Designing a nanobody against a UspA-like protein

The target is the universal stress protein UspA-like protein from Natrialbaceae.

Target sequence: MSFNTILIGIGPGDRDRMTRLASETIDVAKPTGATIVLLQVFSADEFDDTARKLEFDPSEEDVDADVVARRNMTIHEFIEKFEQAGVDYTIRGEIGKAEEEIVRVAESIDADRVFVGGRNRSPTGKAVFGSVSQAVMLSSPCPVTFVRHELDD

Starting nanobody, numbered sequentially along the chain: DVQLVESGGGSVQAGGSLRLSCAASGRTLSLISMAWFRQAPGKEREFVVAIGLILGTASYADSVKGRFTISVDNAKDTVYLQMNSLKPEDTAVYYCAANTNYSRYSEDYDYWGLGTQVTVSS

A model of the two together, with the target as the first chain:
């Protein structure tokens, strides 16, 4: 089985811990030649707020979730790393519940692997997954790679 | 739903320079990359350069590195290809392409211009 398509799922409010997620995804995509589909899921409020901060009118027909996602600053960190590494990628935006949209998009694109990130520990040190990561791991149509971001000791 | 129009082609002596333009119109906000490909008669189409439209990162074919420079004017939805130190082997029809993916492969590009001829005489 070859890797053709890798999905990275980013939910509402995800922001600052994407460096390892990007690099781990590149480490798979580059040797396999897979295309990375970077999915940003917005809540309705987050979509409107982001579009307004970017000075788009979200009611215009040319402004959809894909357009807003590719201008989002979180996405720029991924794009920079993908382009420097020379991997193929595209940007998807969706509006909805992160866990539902990540699974739905993974099905629709026949993804070979889904990458999600997050912390695997609570502030008290217990091993936990965030609700989105847990739901994706339980419902994904293909293998899921969880990329943790640990606090430095 | 995206149209691409090339211009700036022509004839020059070896060692000369040309500047190509590619203007995009239509649903251009969906685009992630634009590229130049070239094709000489009887040869396969070959990659020249791609540029990411979000960050402006360029990737050049080895044969043109140091001689060609791509740039983008996002306000005009236009990319430019400055071609310096031209050689007879640069003679080809140059095609502008655009895509919703970032790729060096011609089969990944959804939108194409009609091409502009570049002729470099020795």
């Amino acid at each position: 089985m070859s890797f053709n398509t890798i999905l990275i799922g980013i939910g509402p409010g995800d922001r600052d811990r994407m460096t390892r997620l990007a690099s781990e995804t590149i480490d798979v995509a580059k040797p396999t030649g897979a295309t990375i589909v970077l999915l940003q899921v917005f809540s309705a409020d987050e979509f409107d707020d982001t579009a307004r901060k970017l000075e788009f009118d979200p009611s215009e027909e040319d402004v959809d979730a894909d357009v807003v996602a590719r201008r989002n600053m979180t996405i720029h960190e991924f794009i920079e790393k993908f382009e420097q590494a020379g991997v193929d990628y595209t940007i998807r935006g969706e509006i909805g519940k992160a866990e539902e949209e990540i699974v739905r998009v993974a099905e629709s694109i026949d993804a070979d692997r889904v990458f999600v990130g997050g912390r695997n520990r609570s502030p008290t040190g217990k091993a936990v997954f965030g609700s989105v990561s847990q739901a994706v791991m339980l419902s994904s149509p293909c293998p899921v790679t969880f990329v943790r971001h640990e606090l430095d000791d | 739903d995206v149209q691409l129009v090339e211009s700036g082609g022509g004839s020059v002596q070896a060692g000369g320079s040309l500047r190509l333009s590619c203007a995009a119109s239509g649903r251009t906000l969906s685009l992630i990359s634009m590229a130049w490909f070239r094709q000489a008669p009887g040869k396969e189409r070959e990659f020249v350069v791609a540029i990411g439209l979000i960050l402006g990162t360029a990737s050049y074919a080895d044969s043109v590195k140091g001689r060609f420079t791509i740039s983008v004017d996002n306000a005009k939805d236009t990319v430019y290809l400055q071609m310096n130190s031209l050689k007879p082997e640069d003679t080809a029809v140059y095609y502008c392409a655009a895509n919703t993916n970032y790729s060096r492969y011609s089969e990944d590009y959804d939108y194409w211009g009609l091409g502009t001829q570049v002729t470099v005489s020795s």

All structures and effects described here come from computed predictions, and none has been measured.

Problem: What does Ile54Leu, which moves a side-chain branch in the binder's CDR2 loop, do to the starting design?

Solution: Predicted binding is reduced. Neither version can be placed reliably on the target, so contacts cannot explain the difference. The starting sequence remains the working design.

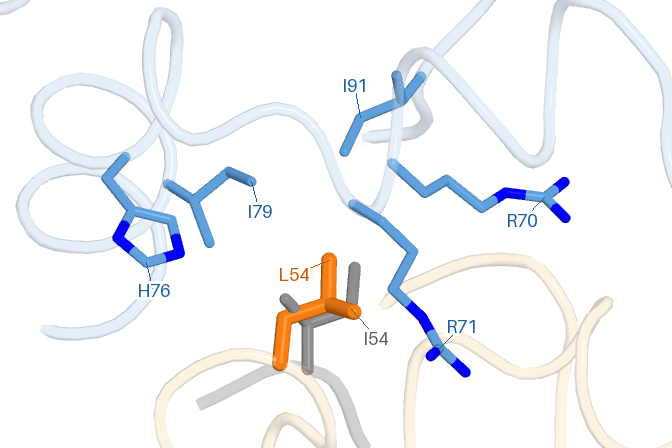
Ile54Leu, with the old side chain in gray, the new one in orange, and target residues including Arg70, His76 and Ile79 in blue. Only one of the repeated predictions is pictured each time, with dashes for its possible hydrogen bonds; the text goes by what most predictions agree on, which may be fewer bonds.

Problem: Leu29Gln makes a hydrophobic residue of CDR1 polar. How does this mutant fare?

Solution: The mutation is computed to be unfavorable, and Leu29 stays. With the binder's position uncertain before and after, neither side chain has a known partner.

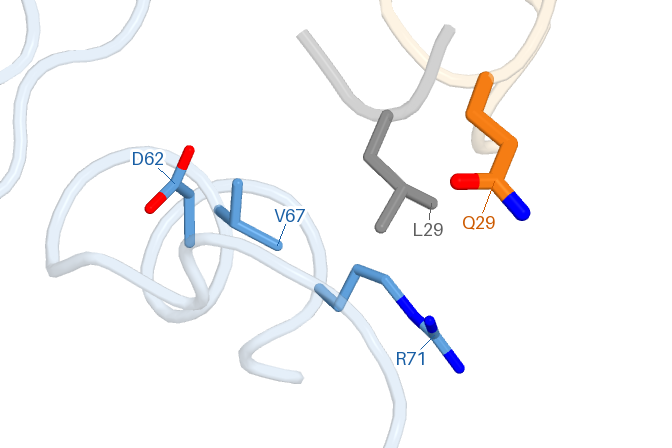
Leu29Gln with target residues Asp62, Val67 and Arg71.

Problem: What happens when Ile54Trp puts a large aromatic side chain into CDR2?

Solution: The predicted effect is negative. Tryptophan offers more hydrophobic surface, yet no dependable binding arrangement emerges, and the mutation is dropped.

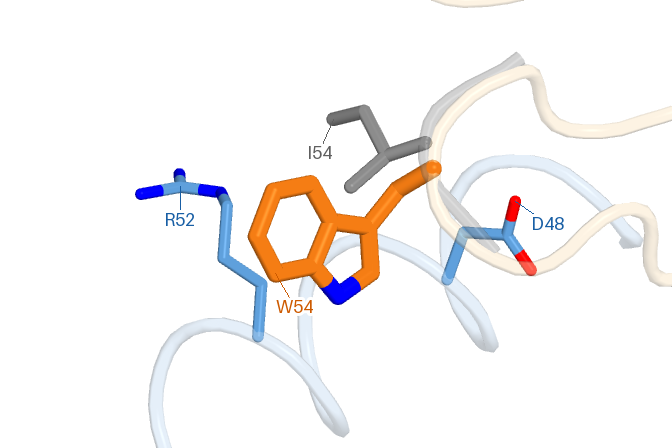
Ile54Trp with target Asp48 and Arg52, the old binder superimposed on the new pose.

Problem: And Ile54Asp, a small acidic residue at the same position?

Solution: This too is expected to hurt, with the docking still unresolved. An isomer, a larger residue and a charged one all fall short of isoleucine, which suggests that its particular shape matters. Ile54 stays.

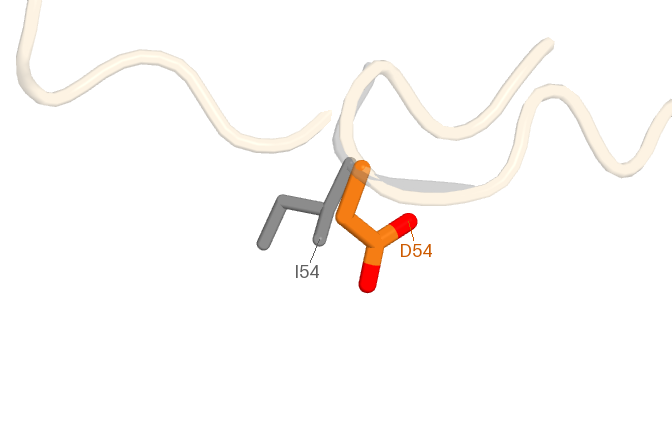
Ile54Asp, the old binder superimposed on the new pose, with no target residue near enough to draw.

Problem: Thr100Ser removes a methyl group in CDR3 and keeps the hydroxyl. What follows?

Solution: Predicted binding is essentially unchanged. There are no trustworthy contacts to compare, and the working design keeps Thr100.

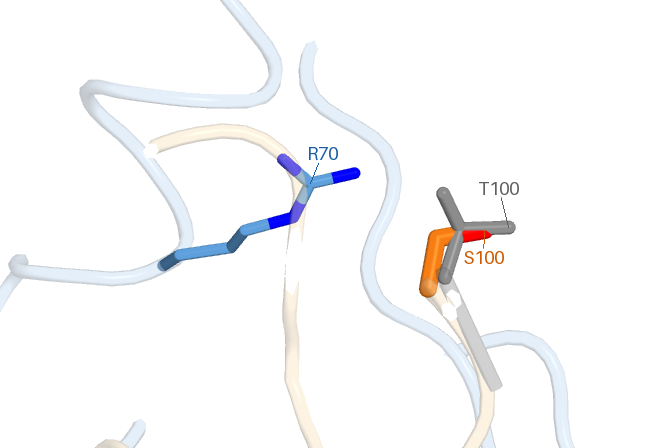
Thr100Ser with target Arg70.

Problem: How does the design respond to Ser30Asp, a negative charge in CDR1?

Solution: The computed effect is neutral. Where the working design has no settled position, the mutant's Asp30 forms a salt bridge and a backbone hydrogen bond with target Arg70, in a helix. The charges suit each other, but the cost of taking them out of water may cancel the attraction. A plausible contact need not be a gain, and Ser30 stays.

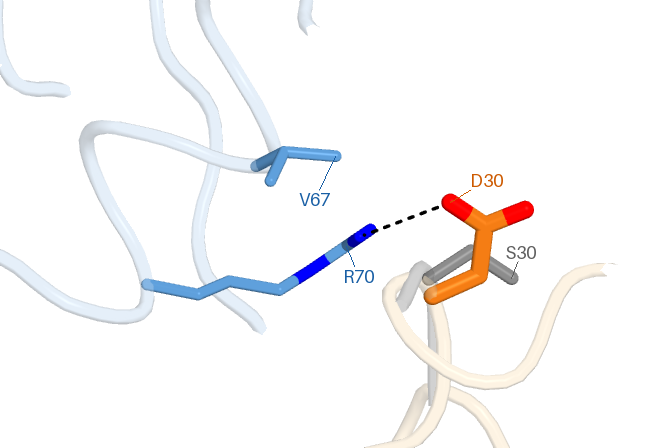
Ser30Asp with target Val67 and Arg70.

Problem: Asn101Thr trades an amide in CDR3 for a branched side chain with a hydroxyl. What is the effect?

Solution: The modelled interface improves, and the mutation joins the working design. With Asn101 the binder has no reliable placement, whereas Thr101 lies at the target's strands, just grazing Thr35, Tyr89 and Thr90. Such light contact hardly explains the gain. Threonine favors an extended backbone, so it may help align the neighboring binder residue, Tyr102, with a target strand.

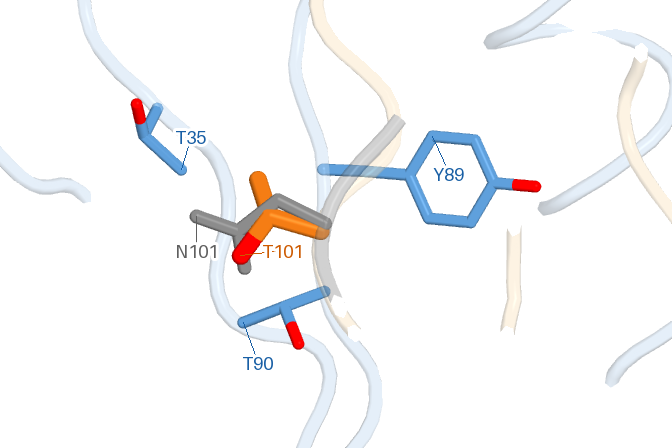
Asn101Thr with target Thr35, Tyr89 and Thr90.

Problem: With Thr101 in place, what does Tyr102Lys do, replacing an aromatic ring in CDR3 with a flexible, positive side chain?

Solution: Predicted binding is reduced. Tyr102 rests against target Glu83, in a helix, and Tyr89, in a strand, and its backbone hydrogen bonds to that of Tyr89. With lysine the binder no longer docks convincingly. Lysine could in principle pair with Glu83, but that apparently cannot replace the ring's packing.

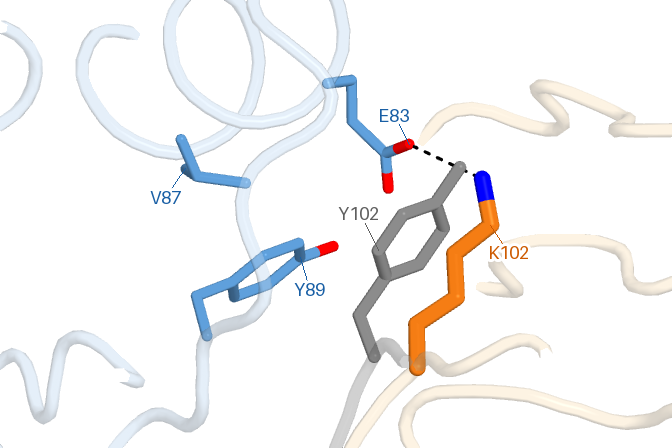
Tyr102Lys with target Glu83, Val87 and Tyr89.

Problem: What about Tyr102Leu, which offers a hydrophobic, aliphatic side chain there?

Solution: The modelled interface deteriorates sharply. Tyrosine's contacts with target Glu83 and Tyr89 give way to an uncertain placement, so hydrophobicity alone seems insufficient.

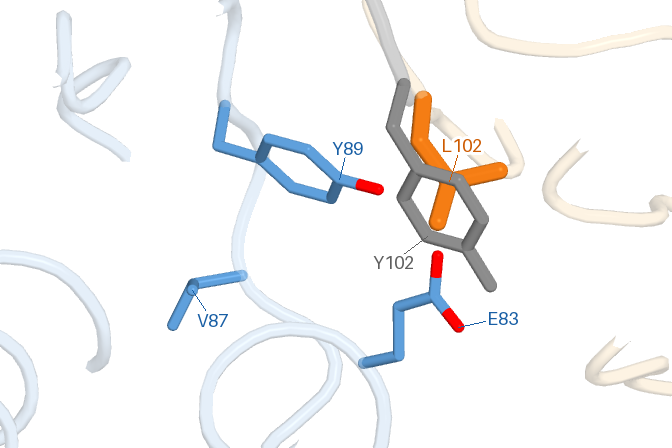
Tyr102Leu with target Glu83, Val87 and Tyr89.

Problem: How does the neutral, polar option Tyr102Gln compare with the working design?

Solution: It is computed to be unfavorable, and again no clear arrangement replaces the one at target Glu83 and Tyr89. All three substitutes have the backbone atoms for the hydrogen bond, so the likely lesson is that tyrosine's broad, flat side chain holds that backbone in place. Tyr102 stays.

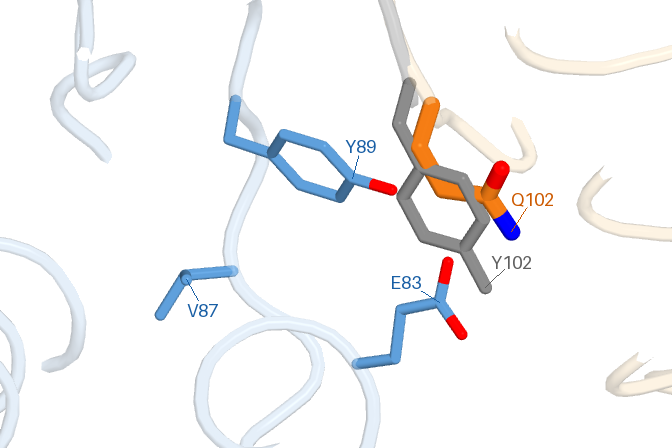
Tyr102Gln with target Glu83, Val87 and Tyr89.

Problem: Leu55Glu replaces a hydrophobic residue in CDR2 with an acid. Which way does the prediction go?

Solution: Predicted binding is greatly reduced. Leu55 lies against His76, Ile79 and Glu80 on a target helix, while the mutant finds no well-defined position. Glutamate probably gives up nonpolar packing with Ile79 and brings a like charge toward Glu80. Leucine is retained.

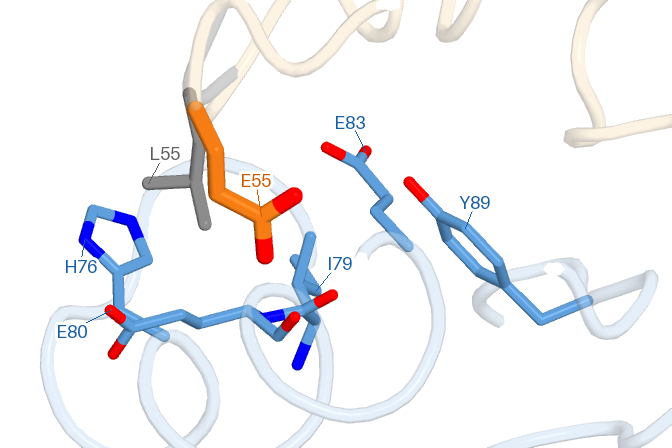
Leu55Glu laid onto the earlier design's pose, with target residues including His76, Ile79 and Glu80.

Problem: What comes of Arg27Thr, which removes a long, positive side chain from CDR1?

Solution: The modelled interface is about as good as before. Neither residue makes lasting contact with the target, which fits the lack of effect. Arg27 remains.

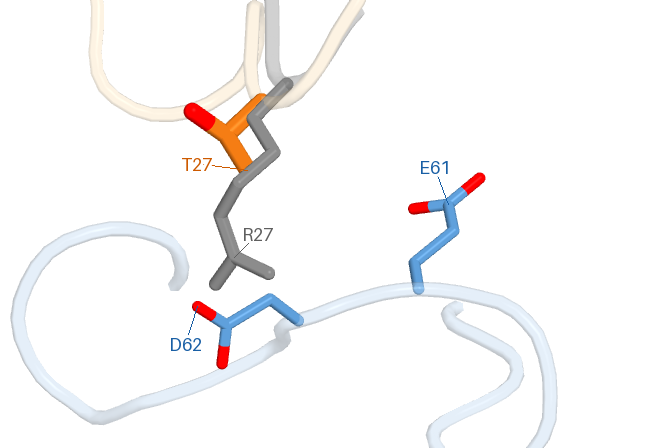
Arg27Thr with target Glu61 and Asp62.

Problem: Asp108Lys reverses a charge in CDR3. How does this mutant fare?

Solution: The predicted effect is positive. Asp108 sits close to target Asp88, acid beside acid. Lys108 instead forms a salt bridge with Asp88 and a hydrogen bond to target Thr35. Turning repulsion into attraction is the likeliest reason for the gain, though binder Arg27 also comes to rest on target Asp62, and binder Thr100 on target Arg70. The working design now carries Asn101Thr + Asp108Lys.

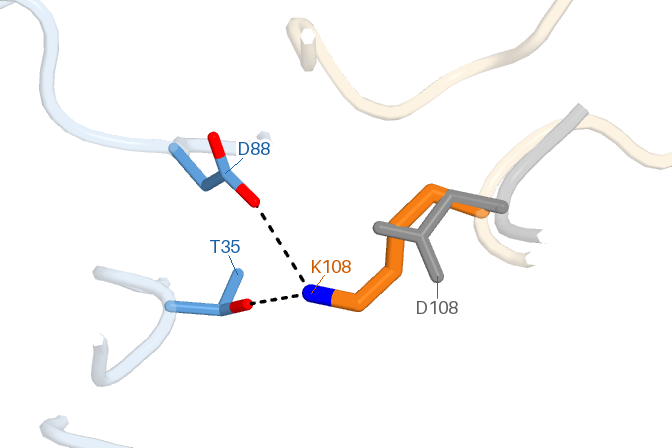
Asp108Lys with target Thr35 and Asp88.

Problem: What happens when Arg104Leu swaps a positive CDR3 residue for a shorter, hydrophobic one?

Solution: Predicted binding is greatly improved, and the mutation is carried forward. Arg104 only brushes target Asp88, and Leu104 is in equally faint contact with Gly86 and Asp88 of that loop. Elsewhere, binder Leu29 takes over from Ser30 in making a backbone hydrogen bond to target Arg70, and the packing just gained by binder Arg27 and Thr100 is lost. These contacts do not account for so large an effect. Leucine may favor a CDR3 conformation that fits the site better.

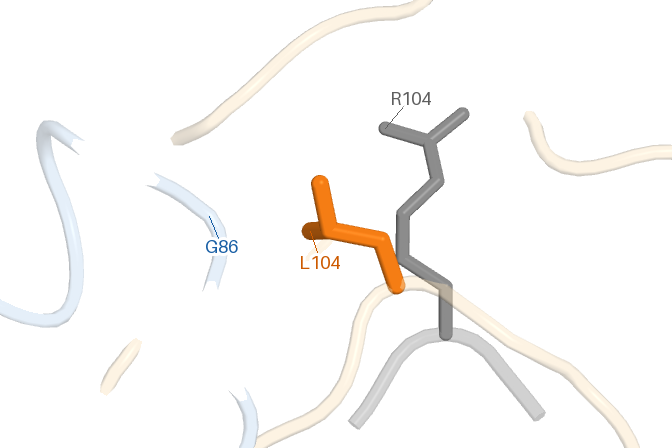
Arg104Leu with target Gly86.

Problem: What does Ile54Trp in CDR2 do when made in the present working design?

Solution: It is expected to hurt badly. Ile54 nestles against target Ile79, whereas Trp54 lies against target Arg71 and Met73, and binder Thr57 gains packing with target Glu83. The bulky ring probably cannot fit where isoleucine does, and its new contacts do not seem to compensate. This agrees with the shape preference suggested earlier, and Ile54 stays.

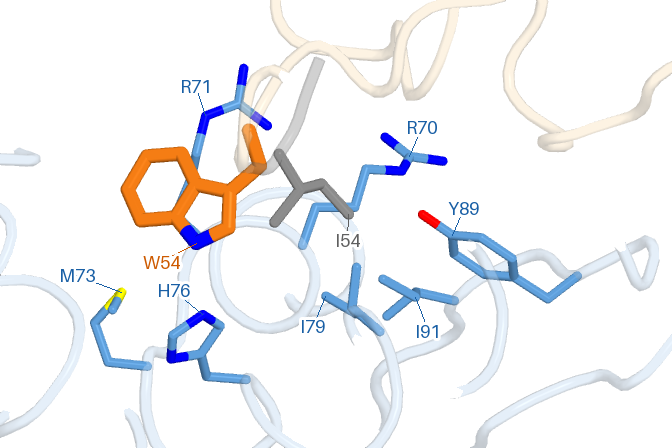
Ile54Trp with target residues including Arg71, Met73 and Ile79.

Problem: Thr100Pro constrains the CDR3 backbone and removes an amide hydrogen. What is the result?

Solution: Predicted binding is practically unchanged. Both threonine and proline make a backbone hydrogen bond to target Thr90, presumably through the carbonyl oxygen that proline retains. As serine was also tolerated earlier, the side chain here seems to matter little. Thr100 is kept.

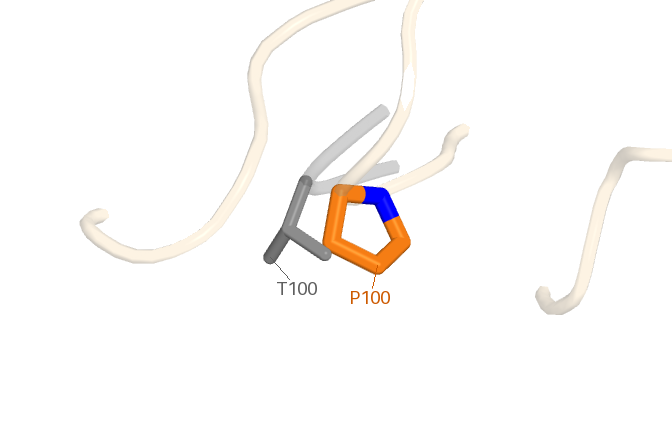
Thr100Pro, with no target residue near enough to draw.

The best design overall is Asn101Thr + Arg104Leu + Asp108Lys. Its predicted binding is far better than that of the starting nanobody, and its interface is modelled with confidence.

Final sequence: DVQLVESGGGSVQAGGSLRLSCAASGRTLSLISMAWFRQAPGKEREFVVAIGLILGTASYADSVKGRFTISVDNAKDTVYLQMNSLKPEDTAVYYCAANTTYSLYSEKYDYWGLGTQVTVSS

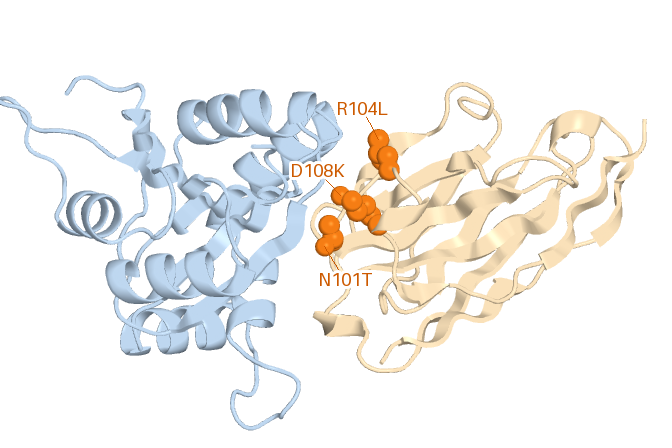
The final complex, with the target in pale blue, the binder in pale orange and the side chains that differ from the start as orange spheres.

What, then, does this target want from a binder? The predictions favor a CDR3 that meets the target's strand through backbone hydrogen bonds, from binder Thr100 to target Thr90 and from binder Tyr102 to target Tyr89. They favor tyrosine at 102, where it packs with target Glu83 and Tyr89, along with threonine at 101 and leucine at 104, which may act through loop shape. Target Asp88 is best met by a positive partner, binder Lys108, which also reaches target Thr35, while binder Ser103 adds a hydrogen bond to Asp88.

Against the target's helix, the predictions favor aliphatic side chains in CDR2: Ile54 on target Ile79, and Leu55 on target His76, Ile79 and Glu80. The modelled interface also includes the backbone bond from binder Leu29 to target Arg70, a hydrogen bond from binder Thr57 to target Glu83, and binder Ile32 against target Arg70, Tyr89, Thr90 and Ile91, although no alternatives to Thr57 or Ile32 are tested.

In the binder, the predictions argue against an acid at 55 or 108, against reshaping, enlarging or charging Ile54, and against giving up the aromatic ring of Tyr102.